This site sets a mixed chemical problem. Exposed nonpolar and aromatic side chains offer grip, but acidic and basic groups lie among them, so a binder must bury greasy surface without stranding charge. The target is the [ribosomal protein bS18]-alanine N-acetyltransferase of an alphaproteobacterium; the binder is a nanobody. All structures and binding changes described here come from a computational model; nothing is measured at the bench.

Target sequence: MKLAEPADAALLAAIHAASFAPLERWSDASFSELLGMNGTQALVSGEEGFVMLRLTGDEAEIITLAVRPDFRRAGLGRALMEAAMRVAAIQGGAVMFLEVAEGNEAARRLYASLGFEEVGRRKNYYPDGQAARVLRFPLVGEG

Starting nanobody: DVQLVESGGGLVQPGGSLRLSCAASESISRFLAMAWYRQGPGEQRELVAVIFAAGDTNYADSVKGRFTISRDNAKNMVYLLMSNLRPEDTAVYYCNRLRGGPWGQGTQVTVSS

The predicted pose of the binder on its target:
């Protein structure tokens, strides 16, 4: 697992395309732009998955987490998230936020197992009318 | 939260043109992709056009070649230029981040002979 470099944009785009509908797929040009933005980073595991995060001030957010369908095995999504949480903490993040669809039970179970707690709900957030759950994890010791 | 205000809709004849505008309450340069959706009576919101941070775009097949999405980051604006409008383009049009967020009221486009 490594920090993505600008040269990895095509790899990230390929992993993303395997996981998202055609109109929602980010191009390699878009990933190259994202990797150049201040505070934005990605961690990639081979050709199997990646997580992209942004740190603004002391707040981190998960931009996207993508795992190829053929490699959706126990542990890869968790490992990517744990690595993102470590990177955010090392870089001065105090808290990490993410949003997840209410109907995405697998992702919600993963985040709960990592210690994320629900701090909000946004009704009618997604195009299909689903609500989003807003989740928070403290990156610095609060206790 | 960002507030999004859509405008520019109206009643037009088939073959006509409209330009929709989307004003954002904060900088859209921080958003990775902006999109236009539309919602017909009794339907879910349908993704119509996407513009990404790098300026590249995707369009639904039903509008490709007729609609153009653009953005002006300095003005916090997203636009949808619609040409050669058809009755099936009748819908409430919404802008948002790709995959959702707080929704505005939308702007009604009605294409009627």
């Amino acid at each position: 697992m490594k920090l993505a470099e600008p040269a990895d944009a095509a790899l990230l785009a390929a992993i993303h395309a395997a996981s998202f509908a055609p109109l929602e797929r980010w191009s390699d040009a878009s990933f190259s732009e994202l990797l150049g933005m201040n505070g934005t980073q990605a961690l990639v595991s081979g050709e199997e998955g990646f997580v992209m995060l942004r740190l603004t001030g002391d707040e981190a957010e998960i931009i996207t987490l993508a795992v190829r369908p053929d490699f959706r095995r126990a542990g890869l999504g968790r490992a990517l998230m744990e690595a993102a949480m470590r990177v955010a903490a090392i870089q001065g993040g105090a808290v990490m936020f993410l949003e997840v669809a209410e109907g995405n039970e697998a992702a919600r179970r993963l985040y709960a197992s990592l210690g994320f707690e629900e701090v909000g709900r946004r009704k009618n957030y997604y195009p299909d009318g689903q609500a989003a759950r807003v989740l928070r994890f403290p990156l610095v010791g609060e206790g | 939260d960002v507030q999004l205000v859509e405008s520019g809709g109206g009643l037009v004849q088939p073959g006509g043109s409209l330009r929709l505008s989307c004003a954002a309450s904060e900088s859209i340069s921080r958003f990775l992709a902006m999109a236009w959706y539309r919602q017909g009576p009794g339907e879910q919101r349908e993704l119509v056009a996407v513009i990404f941070a790098a300026g590249d775009t995707n369009y639904a097949d039903s509008v490709k070649g007729r609609f153009t999405i653009s953005r002006d980051n300095a003005k916090n604006m997203v636009y949808l230029l619609m040409s050669n409008l058809r009755p099936e383009d009748t819908a409430v049009y919404y802008c948002n981040r790709l995959r959702g967020g707080p929704w505005g009221q939308g702007t009604q486009v009605t294409v009627s002979s």

Numbering runs sequentially along each chain, not by an antibody scheme. On the target, a helical face presents Leu23, Glu24, Ala29, Ser30, Glu33 and Leu34, with Trp26 in a loop. Strands add Arg54, Ile63, Glu99 and Arg122, and a further loop runs from Asn124 to Asp128. In the starting model, binder CDR1 and CDR2 cover the helical face, while CDR3 and framework residue Trp103 meet the Tyr125 loop.

### Mutant 1: Arg97Ile/Arg99Phe

Both mutations are in binder CDR3. Arg97 hydrogen-bonds to target Tyr125; Arg99 forms a salt bridge with Glu24 and lies against Phe20. In our computational screen, Arg97Ile/Arg99Phe is predicted to weaken binding greatly, so the starting design remains the incumbent. Ile97 finds no lasting partner, while Phe99 contacts Phe20, Glu24 and Trp26. Losing two positive charges beside an acidic patch probably costs more than the added aromatic contact returns.

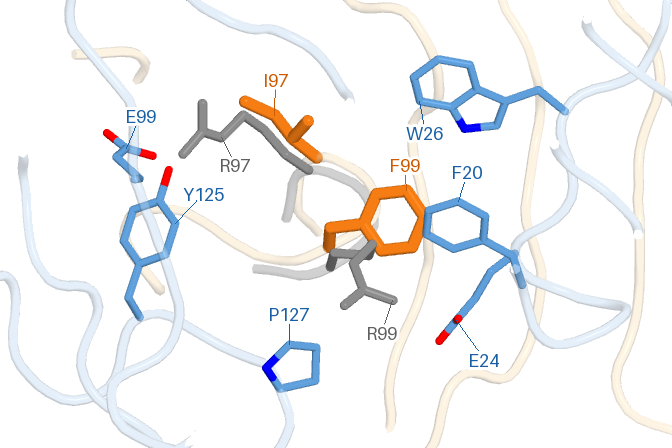
Arg97Ile and Arg99Phe, with the old side chains in gray, the new in orange and target residues, including Glu24, Glu99 and Tyr125, in blue. These views use one predicted model apiece and draw its polar contacts as dashes; the text follows the consensus of the predictions, so the two can differ.

### Mutant 2: Phe52Leu/Gly100Ser

Phe52, in CDR2, stacks against target Arg25 and Trp26. Gly100, in CDR3, only grazes the loop from Tyr125 to Pro127. Computed for Phe52Leu/Gly100Ser: much weaker binding to the target. The incumbent stands. The model does not place this mutant reliably, so its contacts cannot be read and neither mutation can be singled out.

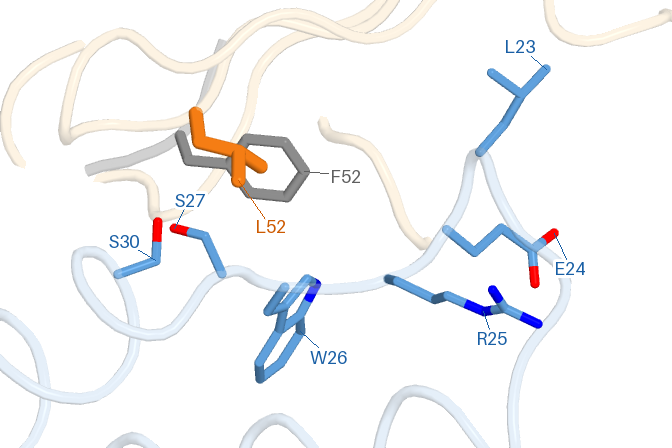
Phe52Leu beside target residues Leu23, Arg25 and Trp26.

### Mutant 3: Leu32Tyr/Ala53Leu/Asp56Glu/Arg99Gly

Leu32 (CDR1) covers target Leu34 and Ile63. In CDR2, Ala53 skims Ser30, Glu33 and Met37, and Asp56 hydrogen-bonds to Ser27 and Ser30. Arg99 holds its salt bridge with Glu24. Note: this mutant is expected to strengthen the complex with the target, and it becomes the incumbent with all four mutations. Tyr32 adds Trp26 contact and a hydrogen bond to Arg54; Leu53 covers Glu33 and Leu34; Glu56 keeps both hydrogen bonds. Gly99 gives up the salt bridge. The larger side chains at 32 and 53 plausibly compensate, though the contributions are not separated.

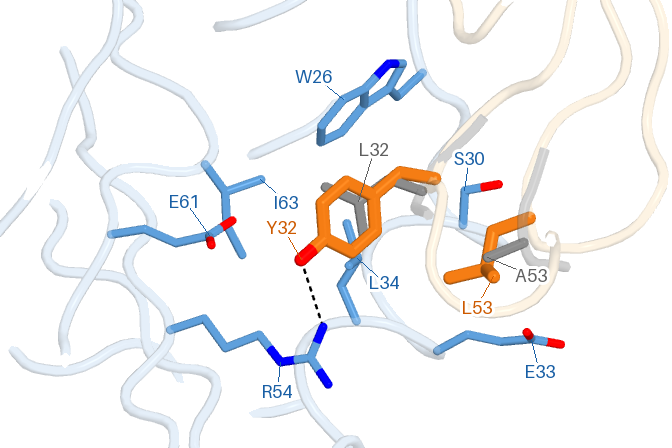
Leu32Tyr and Ala53Leu near target residues Trp26, Glu33, Leu34, Arg54 and Ile63.

### Mutant 4: Arg30Tyr/Ala33Met

Both positions are in CDR1. Arg30 lies loosely near target Arg54, a like charge, and Ala33 has no lasting contact. What the Arg30Tyr/Ala33Met variant is predicted to do to binding, relative to the incumbent, is reduce it sharply; neither mutation is kept. Met33 reaches Trp26, but Tyr30 gains little. Tyr32 loses Trp26 and Phe52 loses Glu24, perhaps because the bulkier Met33 crowds them.

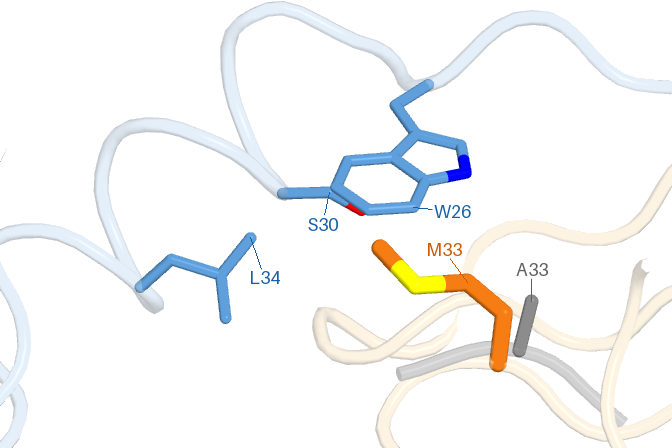
Ala33Met near target residues Trp26, Ser30 and Leu34.

### Mutant 5: Val50Tyr/Phe52Leu/Asn58Pro/Leu98Met

In CDR2, Val50 grazes target Leu23, Phe52 covers Glu24, Arg25 and Trp26, and Asn58 hydrogen-bonds to the Leu23 backbone. Leu98, in CDR3, rests on Glu24. In our computational screen, this mutant is predicted to bind far more weakly, and the incumbent is unchanged. Tyr50 hydrogen-bonds to the backbone of Leu23 and Arg25, and Met98 keeps its contact. However, Leu52 meets only Ser30, and Pro58 loses its hydrogen bond, as expected without a polar side chain. The penalty cannot be assigned to one mutation.

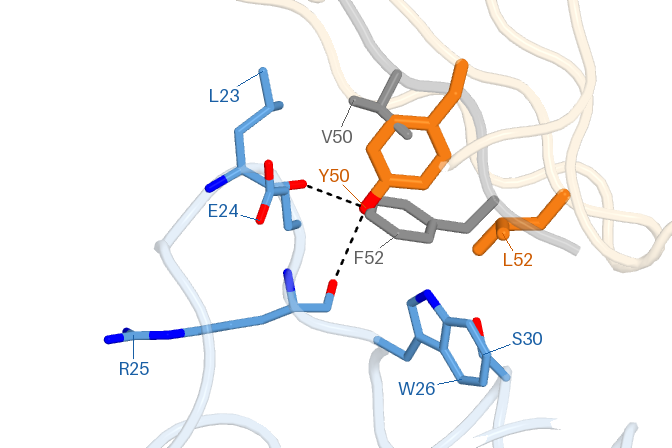
Val50Tyr and Phe52Leu near target residues Leu23, Arg25, Trp26 and Ser30.

### Mutant 6: Tyr32Leu/Phe52Tyr/Leu53Val/Gly99Asn

Tyr32 contacts target Trp26, Leu34 and Ile63 and hydrogen-bonds to Arg54. Phe52 covers Glu24 to Trp26, Leu53 covers Glu33 and Leu34, and Gly99 hardly meets the Tyr126 loop. Computed for this mutant: much weaker binding to the target. The incumbent is retained. Tyr52 gains hydrogen bonds to the backbone of Leu23 and Arg25, and Asn99 reaches Glu24. Leu32 loses Ile63 and Arg54, while Val53 loses Leu34. Smaller side chains at 32 and 53 may leave the nonpolar surface less well covered.

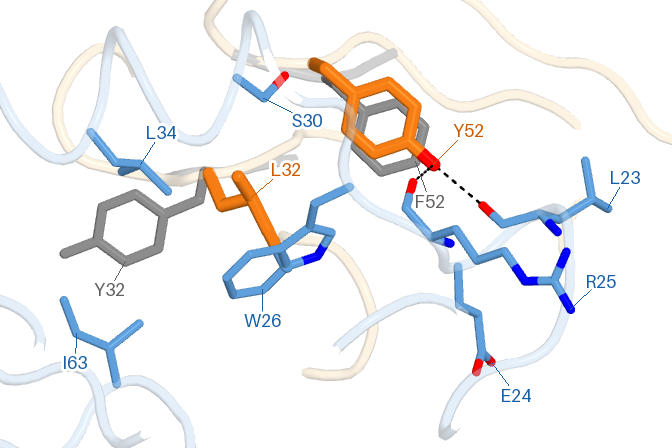
Tyr32Leu and Phe52Tyr near target residues Leu23, Arg25, Trp26, Leu34 and Ile63.

### Mutant 7: Val50Ile/Phe52Arg/Gly99Asn/Gly100Thr

Phe52 again supplies the main contact, across target Glu24, Arg25 and Trp26; Val50, Gly99 and Gly100 make only slight ones. Note: this mutant is expected to weaken the complex with the target severely, so none of its mutations is adopted. No dependable placement emerges from which to read new contacts. Arg52 could be repelled by Arg25, but that remains a guess, since Glu24 is also nearby.

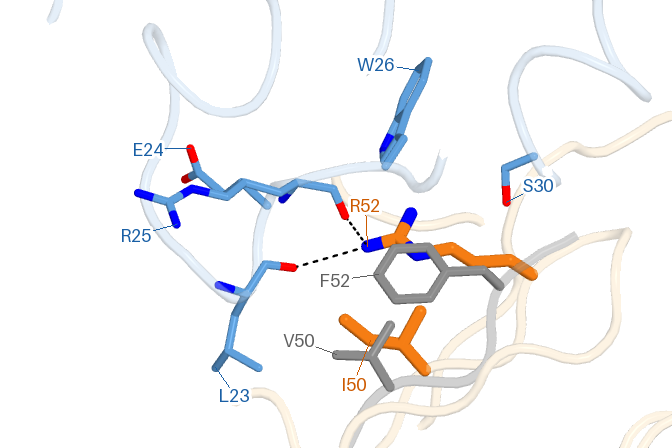
Val50Ile and Phe52Arg near target residues Glu24, Arg25 and Trp26.

### Mutant 8: Phe52Lys/Glu56Asp/Gly99Arg

Phe52 covers the same three target residues, Glu56 hydrogen-bonds to Ser27 and Ser30, and Gly99 makes slight contact with Tyr126 and Pro127. What this variant is predicted to do to binding, relative to the incumbent, is reduce it drastically. The incumbent holds. Its pose is too uncertain to interpret. Lys52, like Arg52 before it, exchanges an aromatic ring for positive charge near Arg25, which may contribute.

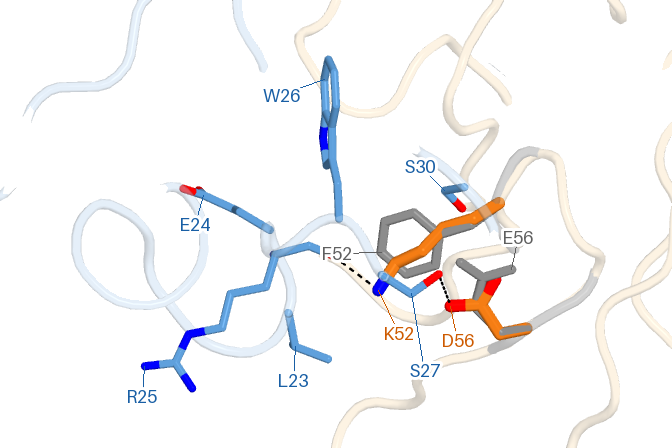
Phe52Lys and Glu56Asp near target residues Glu24, Arg25, Trp26, Ser27 and Ser30.

### Mutant 9: Arg30Tyr/Tyr59Phe

Arg30 lies near target Arg54, and Tyr59, in CDR2, brushes Leu23. In our computational screen, Arg30Tyr/Tyr59Phe is predicted to weaken binding, and the incumbent keeps Arg30 and Tyr59. Tyr30 now rests against Arg54, and Phe59 touches Leu23 as lightly as before. These contacts do not explain the loss.

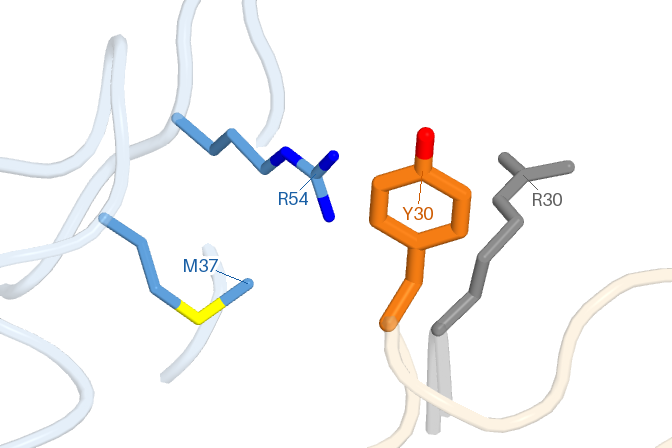
Arg30Tyr near target residues Met37 and Arg54.

### Mutant 10: Ile28Phe/Phe52Asn/Glu56Asp/Gly99Asn

Ile28, in CDR1, has no lasting contact. Phe52 covers target Glu24, Arg25 and Trp26, Glu56 hydrogen-bonds to Ser27 and Ser30, and Gly99 does little. Computed for this mutant: far weaker binding to the target. No mutation is carried forward. Phe28 remains idle, Asn52 hydrogen-bonds to Ser30, Asp56 keeps only Ser27, and Asn99 hydrogen-bonds to Glu24. A small polar side chain at 52 probably cannot replace the aromatic coverage.

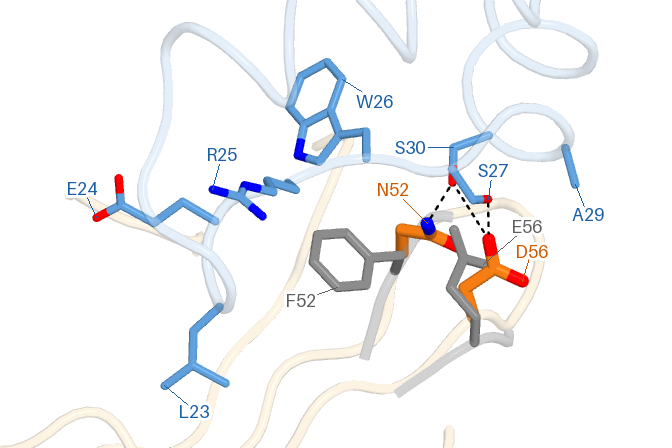
Phe52Asn and Glu56Asp near target residues Glu24, Trp26, Ser27 and Ser30.

### Mutant 11: Tyr32Leu/Gly99Arg

Tyr32 combines nonpolar contact with a hydrogen bond to target Arg54; Gly99 has only slight contact. Note: Tyr32Leu/Gly99Arg is expected to leave the complex with the target about unchanged, and the incumbent stays. Leu32 still covers Trp26, Leu34 and Ile63 but loses the hydrogen bond. Arg99 forms a salt bridge with Glu24, while Arg97 loses one with Glu99. This exchange of charge pairs may explain the near balance.

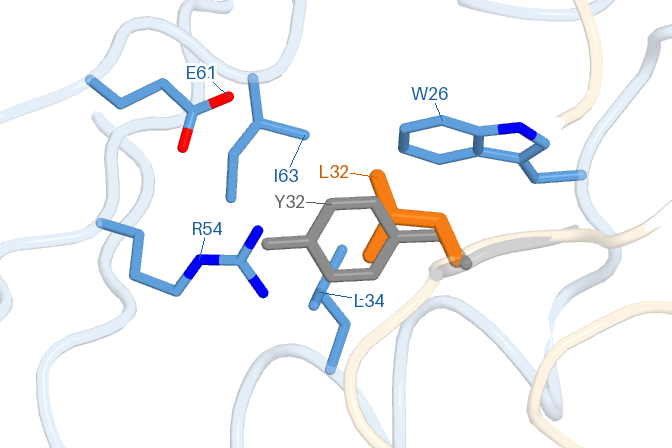
Tyr32Leu near target residues Trp26, Leu34, Arg54 and Ile63.

### Mutant 12: Tyr32Phe/Leu53Val/Arg97Lys/Gly101Ala

Tyr32 and Leu53 cover the helical face. Arg97 pairs with target Glu99 and hydrogen-bonds to Tyr125, and Gly101 shares a backbone-to-backbone hydrogen bond with Tyr125. What this variant is predicted to do to binding, relative to the incumbent, is reduce it heavily; the incumbent survives. The modelled pose is unreliable, so the contacts identify no single cause.

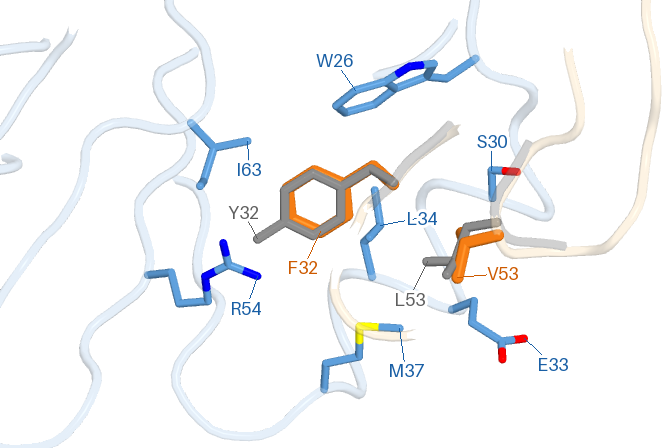
Tyr32Phe and Leu53Val near target residues Trp26, Glu33, Leu34, Arg54 and Ile63.

### Mutant 13: Tyr32Gln/Glu56Asp

Tyr32 makes its nonpolar contacts and the hydrogen bond to target Arg54; Glu56 hydrogen-bonds to Ser27 and Ser30. In our computational screen, Tyr32Gln/Glu56Asp is predicted to leave binding roughly unchanged, and the incumbent is kept. Gln32 still touches Trp26, Leu34 and Ile63 but not Arg54. Asp56 retains both hydrogen bonds, consistent with its having the same charge as glutamate.

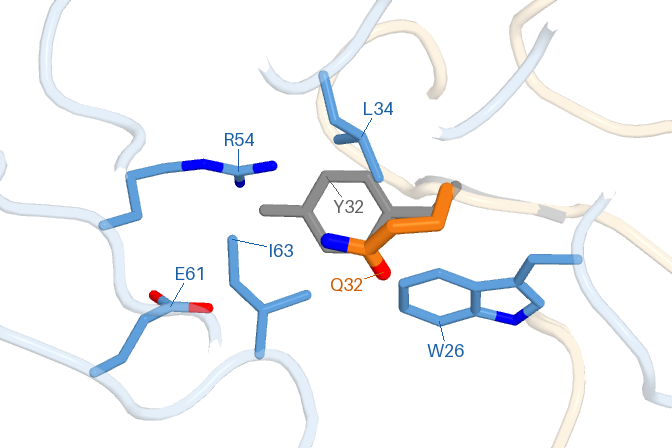
Tyr32Gln near target residues Trp26, Leu34, Arg54 and Ile63.

### Mutant 14: Tyr32Trp/Asn58Gly

Tyr32 plays the same role, and Asn58 hydrogen-bonds to the backbone of target Leu23 while covering its side chain. Computed for Tyr32Trp/Asn58Gly: weaker binding to the target. The incumbent remains. Trp32 meets Trp26 and Leu34 but loses Ile63 and Arg54. Gly58, lacking a side chain to hydrogen-bond, just grazes Leu23. Either change could contribute.

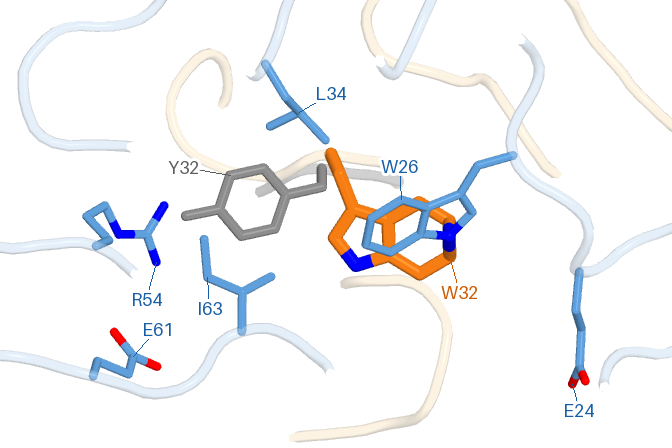
Tyr32Trp near target residues Trp26, Leu34, Arg54 and Ile63.

### Mutant 15: Arg30Tyr/Phe52Met/Gly99Leu/Gly100Asp

Phe52 covers target Glu24, Arg25 and Trp26; Arg30, Gly99 and Gly100 make marginal contacts. Note: this mutant is expected to weaken the complex with the target greatly, and it is set aside. With no trustworthy pose, the cause stays open. Every mutant so far with a changed Gly100 shares this uncertainty, but each also alters Phe52.

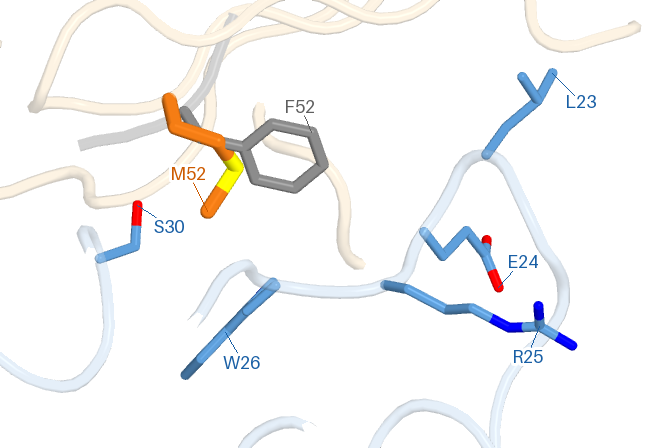
Phe52Met, laid onto the earlier design's pose, near target residues Glu24, Arg25 and Trp26.

### Mutant 16: Arg30Tyr/Ala33Met/Phe52Gly

Arg30 and Ala33 contribute little, whereas Phe52 covers target Glu24, Arg25 and Trp26. What this variant is predicted to do to binding, relative to the incumbent, is improve it; all three mutations enter the new incumbent. Tyr30 contacts Met37 and Arg54, Met33 covers Trp26, and Gly52 merely skims Ser30. Mutant 4 has the same first two mutations but keeps Phe52, so Phe52Gly accounts for the difference between them. Removing the ring probably makes room for Met33.

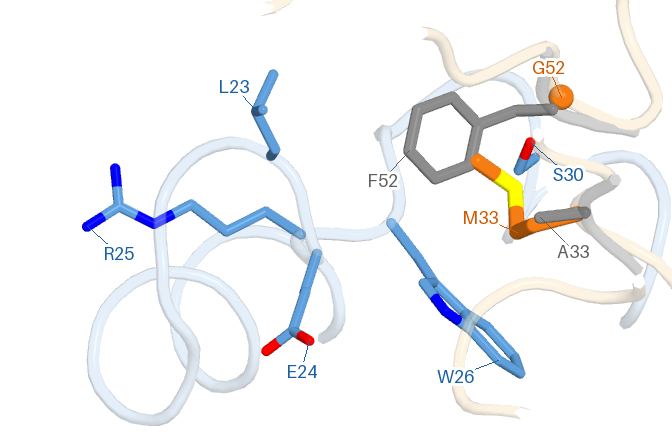
Ala33Met and Phe52Gly near target residues Arg25, Trp26 and Ser30.

### Mutant 17: Val50Pro/Leu53Ile

Val50 grazes target Leu23. Leu53 covers Glu33 and Leu34, and its backbone hydrogen-bonds to Ser30. In our computational screen, Val50Pro/Leu53Ile is predicted to strengthen binding, and both mutations join the incumbent. Pro50 sits firmly against Leu23, and Ile53 touches Ser30, Glu33, Leu34 and Met37, though its backbone hydrogen bond is gone. Broader nonpolar contact is the likely gain, with the two shares unresolved.

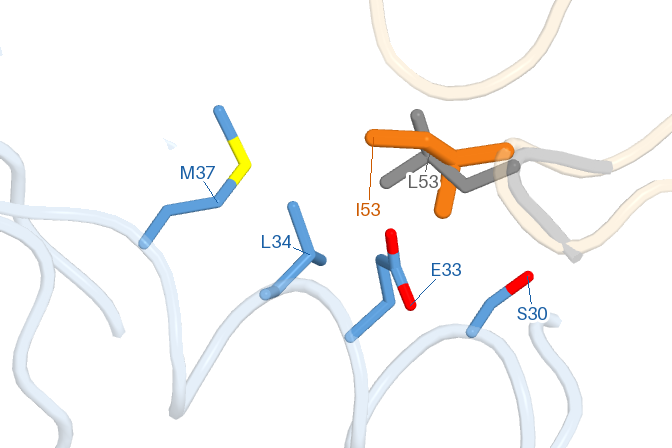
Leu53Ile near target residues Ser30, Glu33, Leu34 and Met37.

### Mutant 18: Tyr30Phe/Tyr59Ile

Tyr30 rests on target Arg54, and Tyr59 brushes Leu23. Computed for Tyr30Phe/Tyr59Ile: weaker binding to the target. The incumbent is unchanged. Phe30 touches both Met37 and Arg54, and Ile59 still only brushes Leu23, so the contacts leave the loss unexplained.

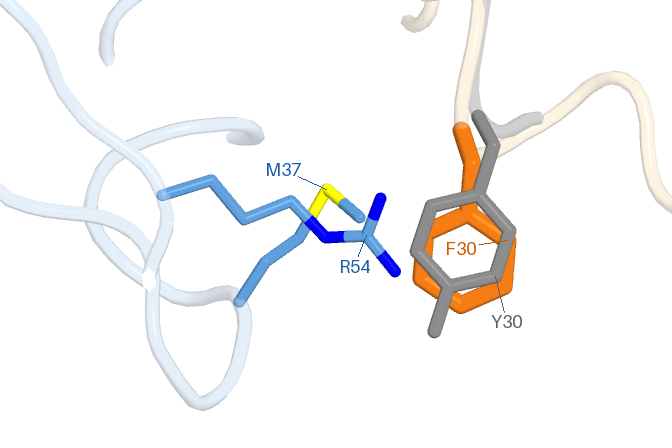
Tyr30Phe near target residues Met37 and Arg54.

### The final design

The overall best is mutant 17, predicted to bind far better than the starting design.

Final nanobody: DVQLVESGGGLVQPGGSLRLSCAASESISYFYMMAWYRQGPGEQRELVAPIGIAGETNYADSVKGRFTISRDNAKNMVYLLMSNLRPEDTAVYYCNRLGGGPWGQGTQVTVSS

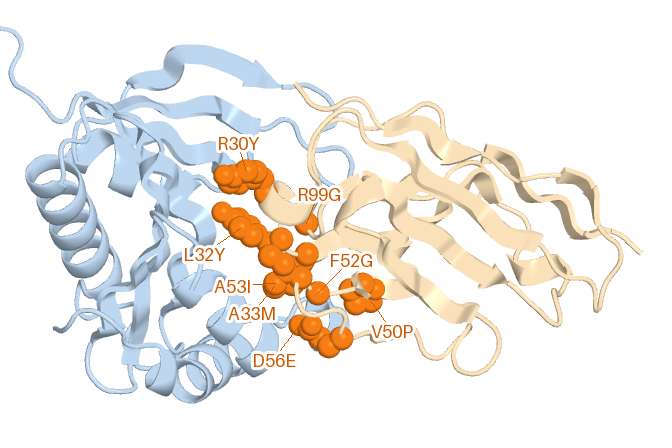
The whole final complex, with the target pale blue, the binder pale orange and the side chains that differ from the start shown as orange spheres.

### What this target wants from a binder

The predictions favor nonpolar coverage of the helical face, with polar groups at its edges. Ile53 suits Ser30, Glu33, Leu34 and Met37, and Pro50 suits Leu23. Position 32 needs a side chain that covers Leu34 and Ile63; tyrosine serves, and leucine or glutamine looks tolerable in paired mutants.

Positions 33 and 52 should be chosen together. Met33 over Trp26 is favored with Gly52, not with Phe52. While Ala33 is present, every tested replacement of Phe52 accompanies a large predicted loss, so the positively charged ones are not uniquely poor.

An acidic residue at 56 suits Ser27 and Ser30, and aspartate may do as well as glutamate. Arg97 suits Glu99 and Tyr125, and Asn58 suits Leu23; replacing either accompanies a loss, always alongside other mutations. Position 99 can be glycine, so a salt bridge to Glu24 is not essential.

The predictions advise caution in changing Gly100, Gly101 or Tyr59, though no mutant tests them alone. Tyr30 is favored only in the context of Met33 and Gly52.